Designing an antibody against a PqqD family protein

The target is a PqqD family protein from Betaproteobacteria, or possibly one domain of it.

Target sequence: MKSAKLKLRPHVRLETDAEGKGGMMLDTQSGTICACNESAWASLKALKRGADADALAKGLTTIFEVDPDTARKDVLALVGELQLMDLLEQK

The site combines strands, including target M24, M25 and G31 to C36, with adjoining loops and a helical face running from target D74 to M85. The binder is an antibody Fv.

Starting design: VH: EVQLVESGGGLVQPGRSLRLSCAASGFSFRDFAMHWVRQVPGKGLEWVSGIDKDGTTTGYVKSVKGRFTISRDNAKNSLYLQMNSLRAEDTALYYCVKEDYFPGLQYFHLSWGQGTLVTVSS VL: DIQMTQSPSTLSASVGDRVTITCRASQSIDDKLAWYQQKPGKAPKFLIYKASILHRGTPSRFSGSGDGTEFSLTISSLQPDDFATYYCLEYYTDSLTFGQGTKVEIK

Predicted starting complex, target first:
Amino acid sequence: MKSAKLKLRPHVRLETDAEGKGGMMLDTQSGTICACNESAWASLKALKRGADADALAKGLTTIFEVDPDTARKDVLALVGELQLMDLLEQK
Amino acid sequence: EVQLVESGGGLVQPGRSLRLSCAASGFSFRDFAMHWVRQVPGKGLEWVSGIDKDGTTTGYVKSVKGRFTISRDNAKNSLYLQMNSLRAEDTALYYCVKEDYFPGLQYFHLSWGQGTLVTVSS
Amino acid sequence: DIQMTQSPSTLSASVGDRVTITCRASQSIDDKLAWYQQKPGKAPKFLIYKASILHRGTPSRFSGSGDGTEFSLTISSLQPDDFATYYCLEYYTDSLTFGQGTKVEIK
Repeated sequence: MKSAKLKLRPHVRLETDAEGKGGMMLDTQSGTICACNESAWASLKALKRGADADALAKGLTTIFEVDPDTARKDVLALVGELQLMDLLEQK
Repeated sequence: EVQLVESGGGLVQPGRSLRLSCAASGFSFRDFAMHWVRQVPGKGLEWVSGIDKDGTTTGYVKSVKGRFTISRDNAKNSLYLQMNSLRAEDTALYYCVKEDYFPGLQYFHLSWGQGTLVTVSS
Repeated sequence: DIQMTQSPSTLSASVGDRVTITCRASQSIDDKLAWYQQKPGKAPKFLIYKASILHRGTPSRFSGSGDGTEFSLTISSLQPDDFATYYCLEYYTDSLTFGQGTKVEIK
């Protein structure tokens, strides 16, 4: 019941860098460009298709050397940033 | 659309007080740090004061500390600067400034109002 | 307290010139450096943040570089719209420190 699906709005584009390990987020409506950190980038890719916060946090613990509580805090912080920038789909 | 509208500037004598106001709209005011930045006509920009989103942490440039007080009212979407013991060197255009800082997204931006002019002269 | 020093204070140039403005911080600010453009009577306009990331509306002739204490803004081919004053700004701490500005004028 608490696992709300989160998804980036369709006009948010992810531009992978040449090495494929990171990239930039572009909001094509506002023109905003963000140079996301590595953990944020991993979560953004999942959010392009849709994911809940628990799935994002589990993904971070799988990819990085981070404990589950830290992963969850980082995910919630990123989701908050995306909400403040109006980059998540409304349900 | 972010809108920041300053008011309360004017001509005052040295030693007097003014209270500047900034009306904010187009964004969730309570979620952002705010600043006052001033500019002497024909000169550069100077940070004056800042306040965090809940109003518990404030900062001031040395020349105004003890004389100026920054505050906010999140219910009214308003930022304030109480300016006491005004001096001639406080003469400037005062900007209300919204800070966007998102460390996860590694993003930074300032949104500016049009400014309100304060002139301190005998 | 961090001090930001820009050079030069004034720069005379012609349309088409390559222009470089520098900014030096008194201590390391990592890449927490922004550039703003200002024309008379107007509020500053956002150009670059994180030392080198262009705002989408910033023309591609603008570029930024640097890390630590030494930063630069380059305009590869100066256009008439580019005659303005440019400010660097550090956002490493909770206060915001501006450089003193560089005025770019017609030669």

Binder residues are marked heavy or light, and numbering is sequential along each chain. Every structure and outcome here is a computational prediction, and none comes from an assay. Each design is built on and compared with the baseline, the best design so far.

Problem. Heavy F102, in CDR-H3, rests against target E81, L84 and M85, and light I53, in CDR-L2, against target M24, I33 and A35. Might the heavy F102P + light I53L variant be expected to bind more poorly?

Solution. Yes, far poorer binding is expected. No reliable pose emerges. Proline may remove helix packing and distort the loop, though the light edit could share the blame.

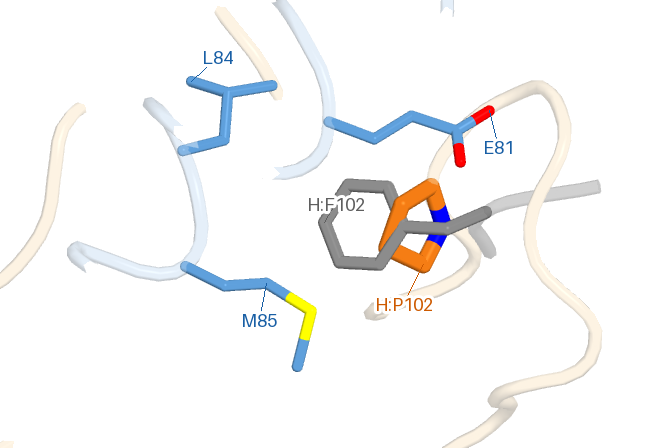
Heavy F102P is overlaid on the baseline pose, with the old side chain gray, the new one orange and target E81, L84 and M85 blue. Here and below, any dashes link polar atoms that lie close in one sampled model; the text follows the consensus of the predictions, so the two can differ.

Problem. Near heavy F102, heavy L105 nestles among target M25, C34, L78, E81 and L82. Is heavy F102L + L105R bad news for binding?

Solution. Yes, the prediction is very bad news. The binder cannot be placed with confidence. Burying a charged arginine in a largely hydrophobic pocket is probably costly, and losing the aromatic ring may add to that.

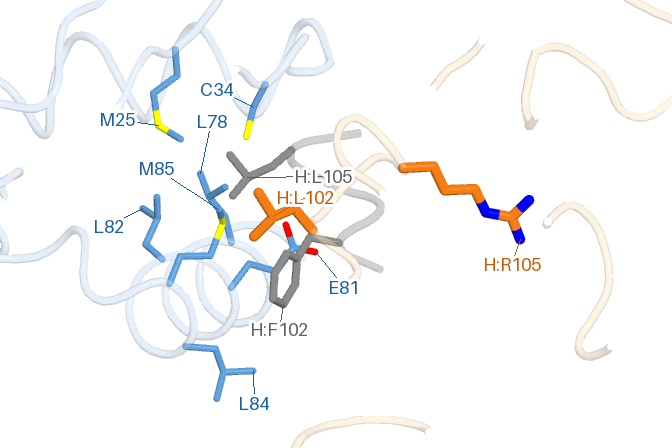
Heavy F102L + L105R is overlaid on the baseline pose beside target M25, C34, L78, E81, L82, L84 and M85.

Problem. Heavy F102 lies on the target helix, and light R56 of CDR-L2 touches target G31. Identify the impact of heavy F102Y + light R56K on binding strength.

Solution. Predicted binding strength decreases. Both new residues keep the same partners, so the contacts do not explain the loss.

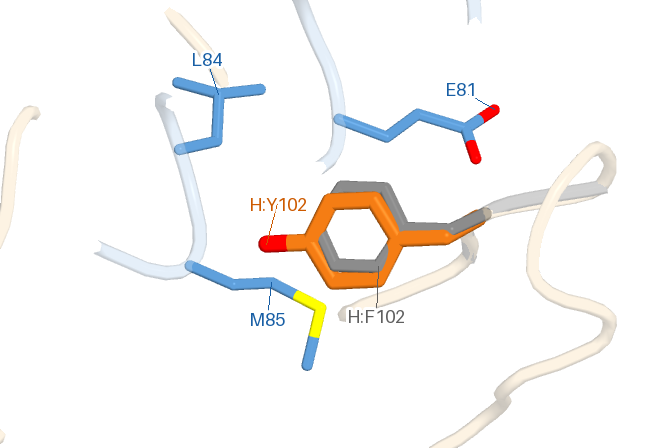
Heavy F102Y is shown with target E81, L84 and M85.

Problem. Light L54, in CDR-L2, only grazes target I33. What consequence does light L54S have for binding?

Solution. Essentially none is predicted, and the baseline stands. Serine makes no lasting target contact, suggesting that the leucine contributes little.

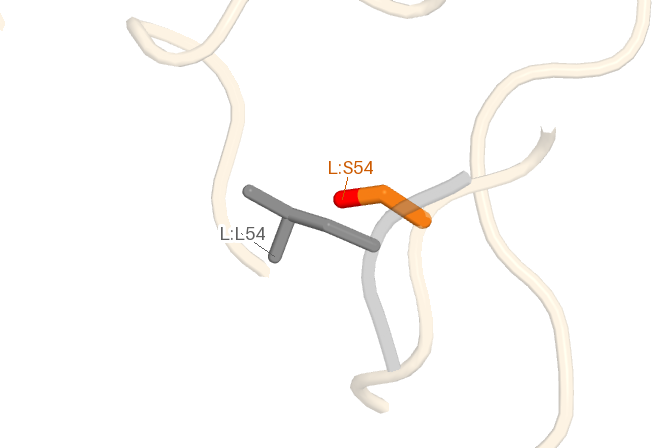
Light L54S is shown with no target residue close enough to draw.

Problem. Heavy G104, in CDR-H3, hydrogen bonds through its backbone to target E81 and the backbone of target N37. Predict the outcome of heavy G104K on complex formation.

Solution. Complex formation is predicted to be favoured, and this design becomes the baseline. Lysine gives up the target N37 bond but keeps the other, lies along target D74, A77, L78 and E81, and forms a salt bridge with target D74. Light R56 also gains a hydrogen bond to the target S30 backbone. The long side chain probably helps by covering helix surface that glycine cannot reach.

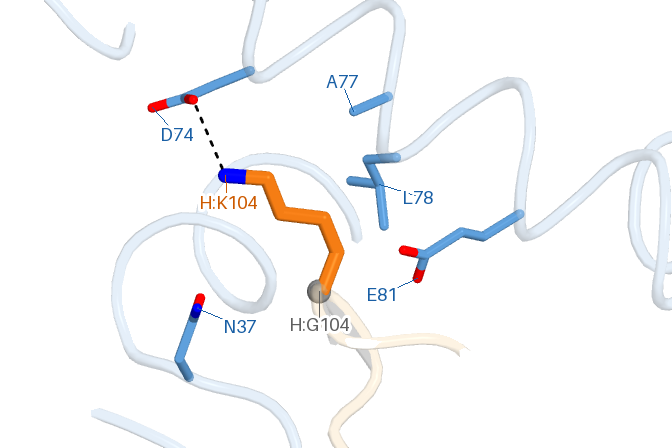
Heavy G104K is shown with target N37, D74, A77, L78 and E81.

Problem. Heavy F32, in CDR-H1, now just brushes target L84, while heavy K104 lies on the helix and pairs with target D74. Might heavy F32Y + K104M be expected to bind more poorly?

Solution. No, it is predicted to bind better, and both edits enter the baseline. Tyrosine presses on target L84 and hydrogen bonds to its backbone. Methionine keeps the helix packing and restores the backbone bond to target N37. The salt bridge appears dispensable, although neither edit can be credited alone.

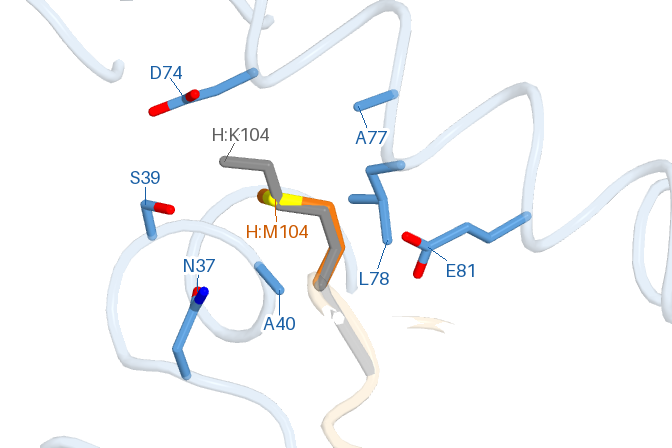
Heavy K104M is shown with target N37, S39, A40, D74, A77, L78 and E81.

Problem. Light H55, in CDR-L2, has no persistent contact with the target. Is light H55D bad news for binding?

Solution. The prediction is neither good nor bad, so the baseline stays. Aspartate finds no steady partner either. Heavy Y32 loses its bond to target L84 at no evident cost.

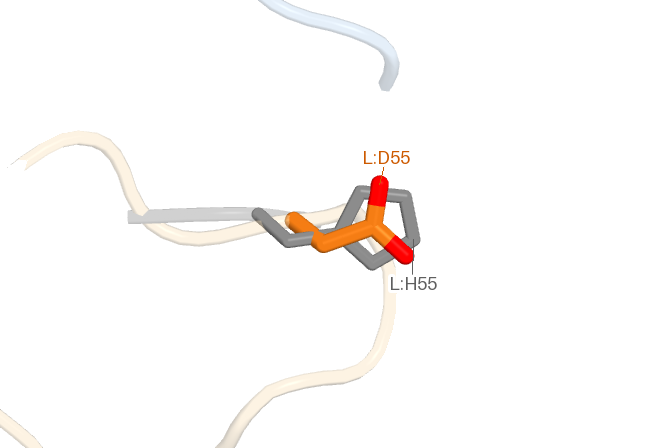
Light H55D is shown with no target residue within drawing range.

Problem. Heavy Y107, in CDR-H3, sits against target T32 and C34, and light K50, in CDR-L2, against target A35. Identify the impact of heavy Y107L + light K50W on binding strength.

Solution. Computed binding strength decreases. Leucine keeps both strand contacts and adds target M85, whereas tryptophan makes no stable contact. The bulky ring may fit poorly beside the strand, but its effect is not isolated.

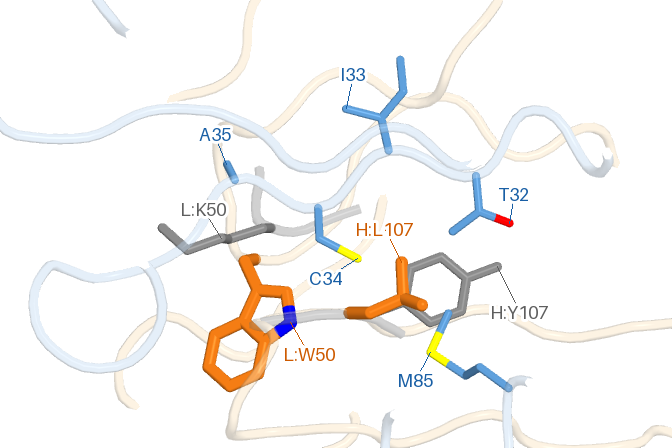
Heavy Y107L + light K50W is shown with target T32, I33, C34, A35 and M85.

Problem. Heavy L105 fills its hydrophobic pocket, with its backbone bonded to target A35, C36 and E81, and light L54 skims target I33. What consequence does heavy L105Q + light L54T have for binding?

Solution. Predicted binding becomes much weaker. No trustworthy pose is found. Since light position 54 tolerates serine, the likelier cause is the polar glutamine entering the pocket.

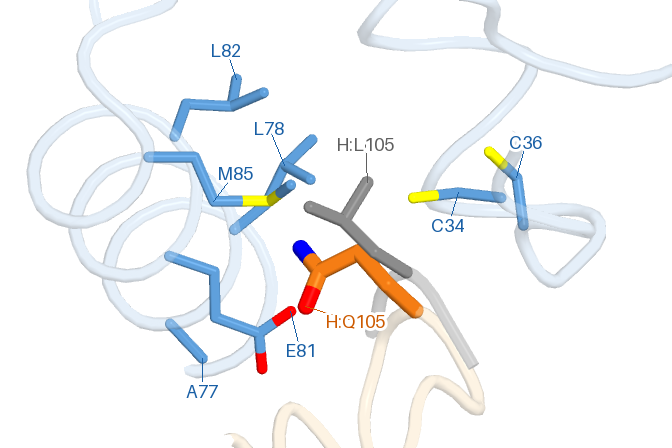
Heavy L105Q is overlaid on the baseline pose beside target C34, C36, A77, L78, E81, L82 and M85.

Problem. Heavy M104 covers target D74, A77, L78 and E81, and heavy Q106, in the same loop, meets target C36 and N37. Predict the outcome of heavy M104H + Q106Y on complex formation.

Solution. Complex formation is predicted to be strongly disfavoured. Histidine adds a hydrogen bond to target E81, and tyrosine reaches target A35 and bonds to target N37. However, heavy position 104 loses target D74 and its backbone bond to target N37, heavy Y32 loses its hydrogen bond, and light K50 leaves target A35. The larger tyrosine may be unsettling the surrounding fit.

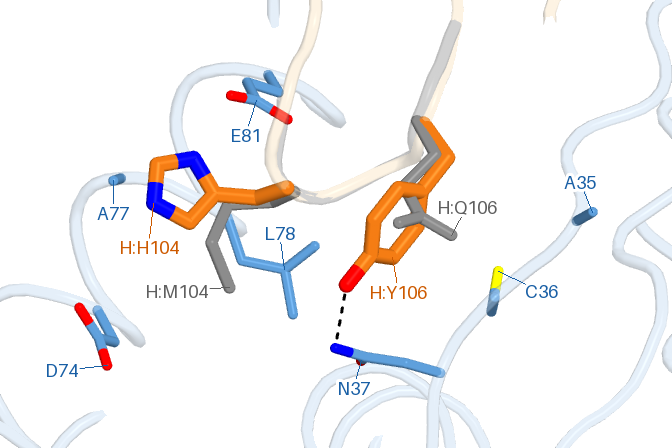
Heavy M104H + Q106Y is shown with target A35, C36, N37, D74, A77, L78 and E81.

Problem. Light L54 makes glancing contact with target I33, and light H55 has no regular partner. Might light L54S + H55D be expected to bind more poorly?

Solution. No, better binding is expected, and the pair joins the baseline. Serine grazes target I33, and aspartate grazes target G31, T32 and I33. Light K50 slips off target A35, but light R56 gains hydrogen bonds to the backbone of target T28, Q29 and G31. Each edit is neutral alone, so together they probably reshape CDR-L2 in a way that positions the arginine.

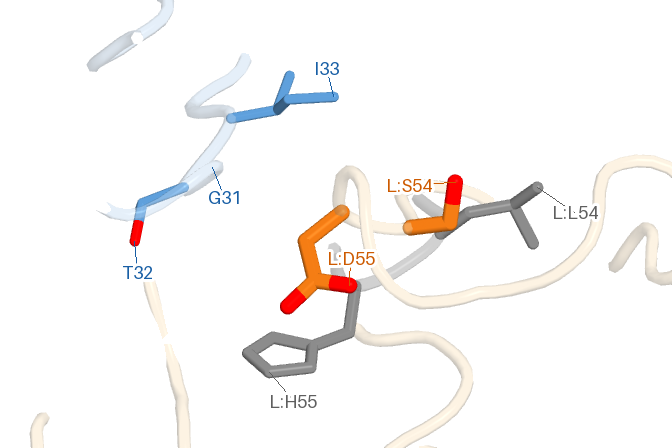
Light L54S + H55D is shown with target G31, T32 and I33.

Problem. Heavy M104 still lies along target D74, A77, L78 and E81. Is heavy M104H alone bad news for binding?

Solution. No, predicted binding is similar, and methionine stays. Histidine trades contact with target D74 for an extra hydrogen bond to target E81, while heavy L105 loses touch with target C34. This points to heavy Q106Y as the earlier problem, although the baseline has since changed.

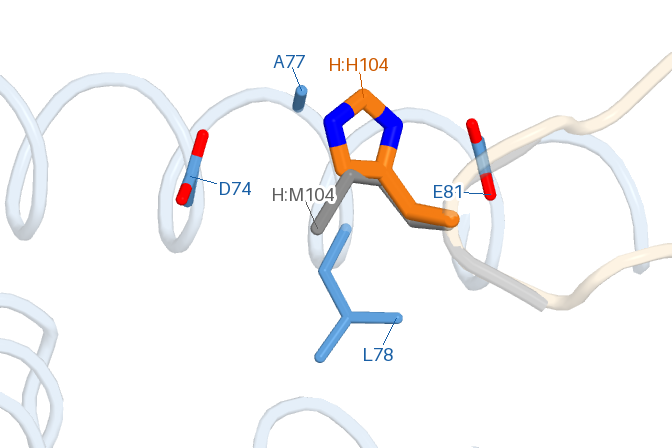
Heavy M104H is shown with target D74, A77, L78 and E81.

Problem. Heavy Y32 now scarcely reaches target L84, and heavy Y107 rests on target T32 and C34. Identify the impact of heavy Y32R + Y107L on binding strength.

Solution. Modelled binding strength is about the same, and neither edit is kept. Arginine bonds to the target L84 backbone and leucine adds target M85, but light R56 loses its bonds to target T28 and Q29. The gains and losses may cancel.

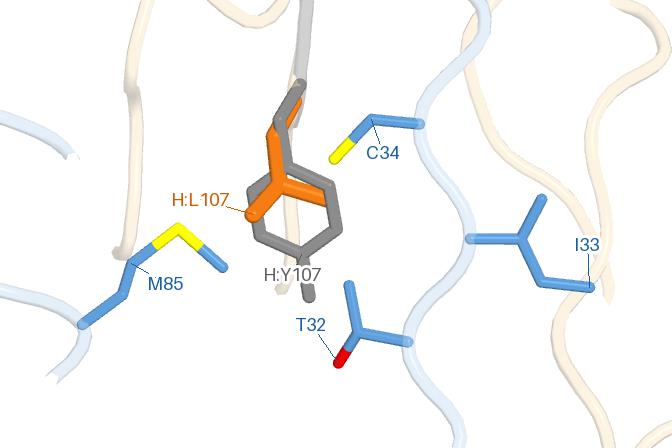
Heavy Y107L is shown with target T32, I33, C34 and M85.

Problem. Heavy Y32 brushes target L84, and light D55 brushes target G31, T32 and I33. What consequence does heavy Y32F + light D55N have for binding?

Solution. Predicted binding is essentially unchanged, and the baseline holds. The faint contacts persist, though light R56 loses its bond to target Q29. Neither the tyrosine hydroxyl nor the aspartate charge seems essential.

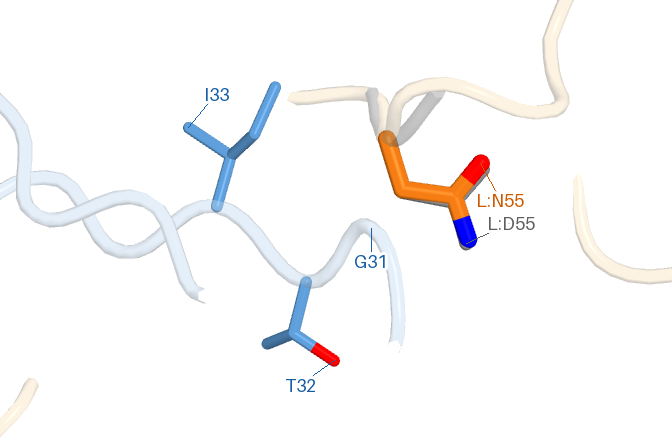
Light D55N is shown with target G31, T32 and I33.

Problem. Heavy Y32 sits at the edge of target L84, and heavy Y107 lies against target T32 and C34. Predict the outcome of heavy Y32K + Y107W on complex formation.

Solution. Complex formation is predicted to be disfavoured. Lysine still grazes target L84, tryptophan adds target M85, and light K50 regains target A35. These contacts do not account for the decline.

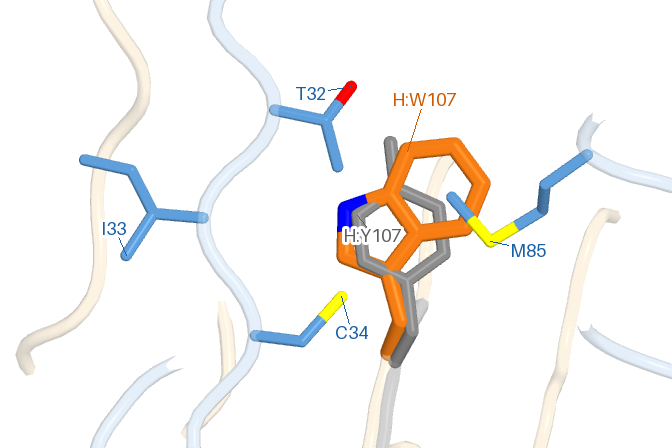
Heavy Y107W is shown with target T32, I33, C34 and M85.

Problem. Heavy F102 spans target E81, L84 and M85, while light K50 hardly touches target A35. Might heavy F102V + light K50M be expected to bind more poorly?

Solution. Yes, much poorer binding is expected. Methionine settles on target A35 and heavy Y32 on target L84, but valine reaches only target E81. Losing the ring's hydrophobic cover of target L84 and M85 is the likely cause.

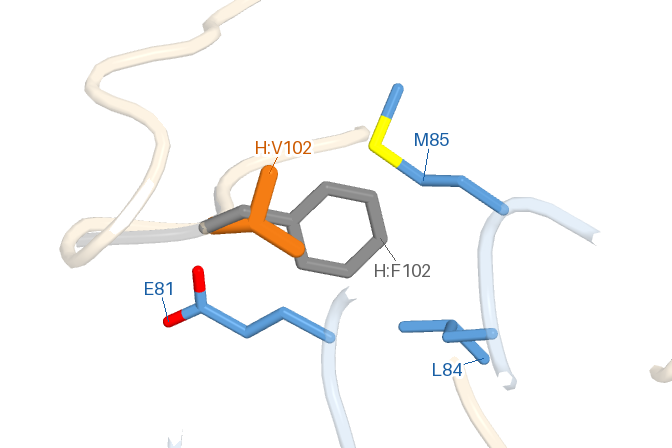
Heavy F102V is shown with target E81, L84 and M85.

Problem. Light S54 has only slight contact with target I33. Is light S54A bad news for binding?

Solution. It is predicted to be neither good nor bad, so serine stays. Alanine keeps the slight contact, and light R56 loses its bond to target Q29. The serine hydroxyl appears unnecessary.

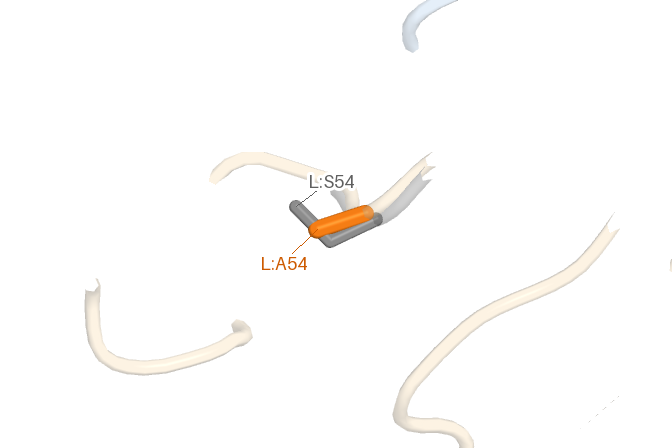
Light S54A is shown with no target residue near enough to draw.

The best design overall carries heavy F32Y + G104M and light L54S + H55D. It is predicted to bind far better than the starting design, and its interface is modelled with confidence.

Final design: VH: EVQLVESGGGLVQPGRSLRLSCAASGFSFRDYAMHWVRQVPGKGLEWVSGIDKDGTTTGYVKSVKGRFTISRDNAKNSLYLQMNSLRAEDTALYYCVKEDYFPMLQYFHLSWGQGTLVTVSS VL: DIQMTQSPSTLSASVGDRVTITCRASQSIDDKLAWYQQKPGKAPKFLIYKASISDRGTPSRFSGSGDGTEFSLTISSLQPDDFATYYCLEYYTDSLTFGQGTKVEIK

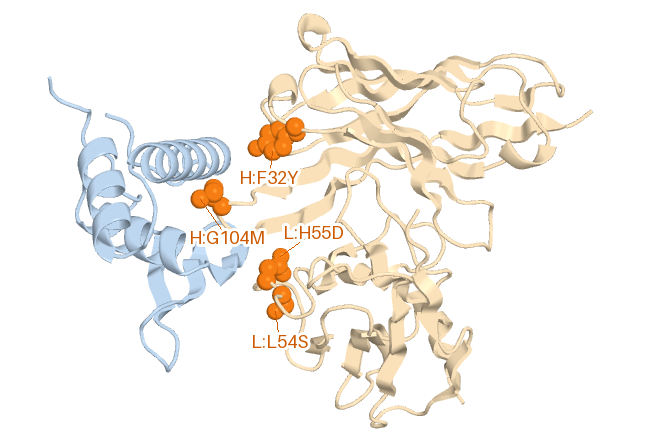
The final complex is shown with the target pale blue, the binder pale orange and the side chains that differ from the start as orange spheres.

Against this target, the predictions favour a hydrophobic CDR-H3 lying across the helix and strands. Heavy L105 belongs among target M25, C34, L78 and L82, and heavy F102 over target E81, L84 and M85. Heavy position 104 does better with a side chain that reaches along the helix, such as methionine or histidine, than with glycine. Heavy Y107 covers target T32 and C34, where leucine also seems tolerable.

On the light chain, the predictions favour Y49 hydrogen bonding to the target I33 backbone, a hydrophobic light I53 on target I33 and A35, and light R56 bonding to the backbone of target T28, Q29 and G31. A small residue at light position 54, together with aspartate or asparagine at light position 55, appears to support that arginine. At the rim, heavy D31 rests on target L84, while heavy position 32 seems permissive.

The predictions argue most strongly against polar or charged residues at heavy position 105, smaller residues at heavy position 102 and tyrosine at heavy position 106. They also caution against tryptophan at heavy position 107 or light position 50, and against heavy F102Y + light R56K. Each warning comes from paired edits, so blame for any single residue remains an inference.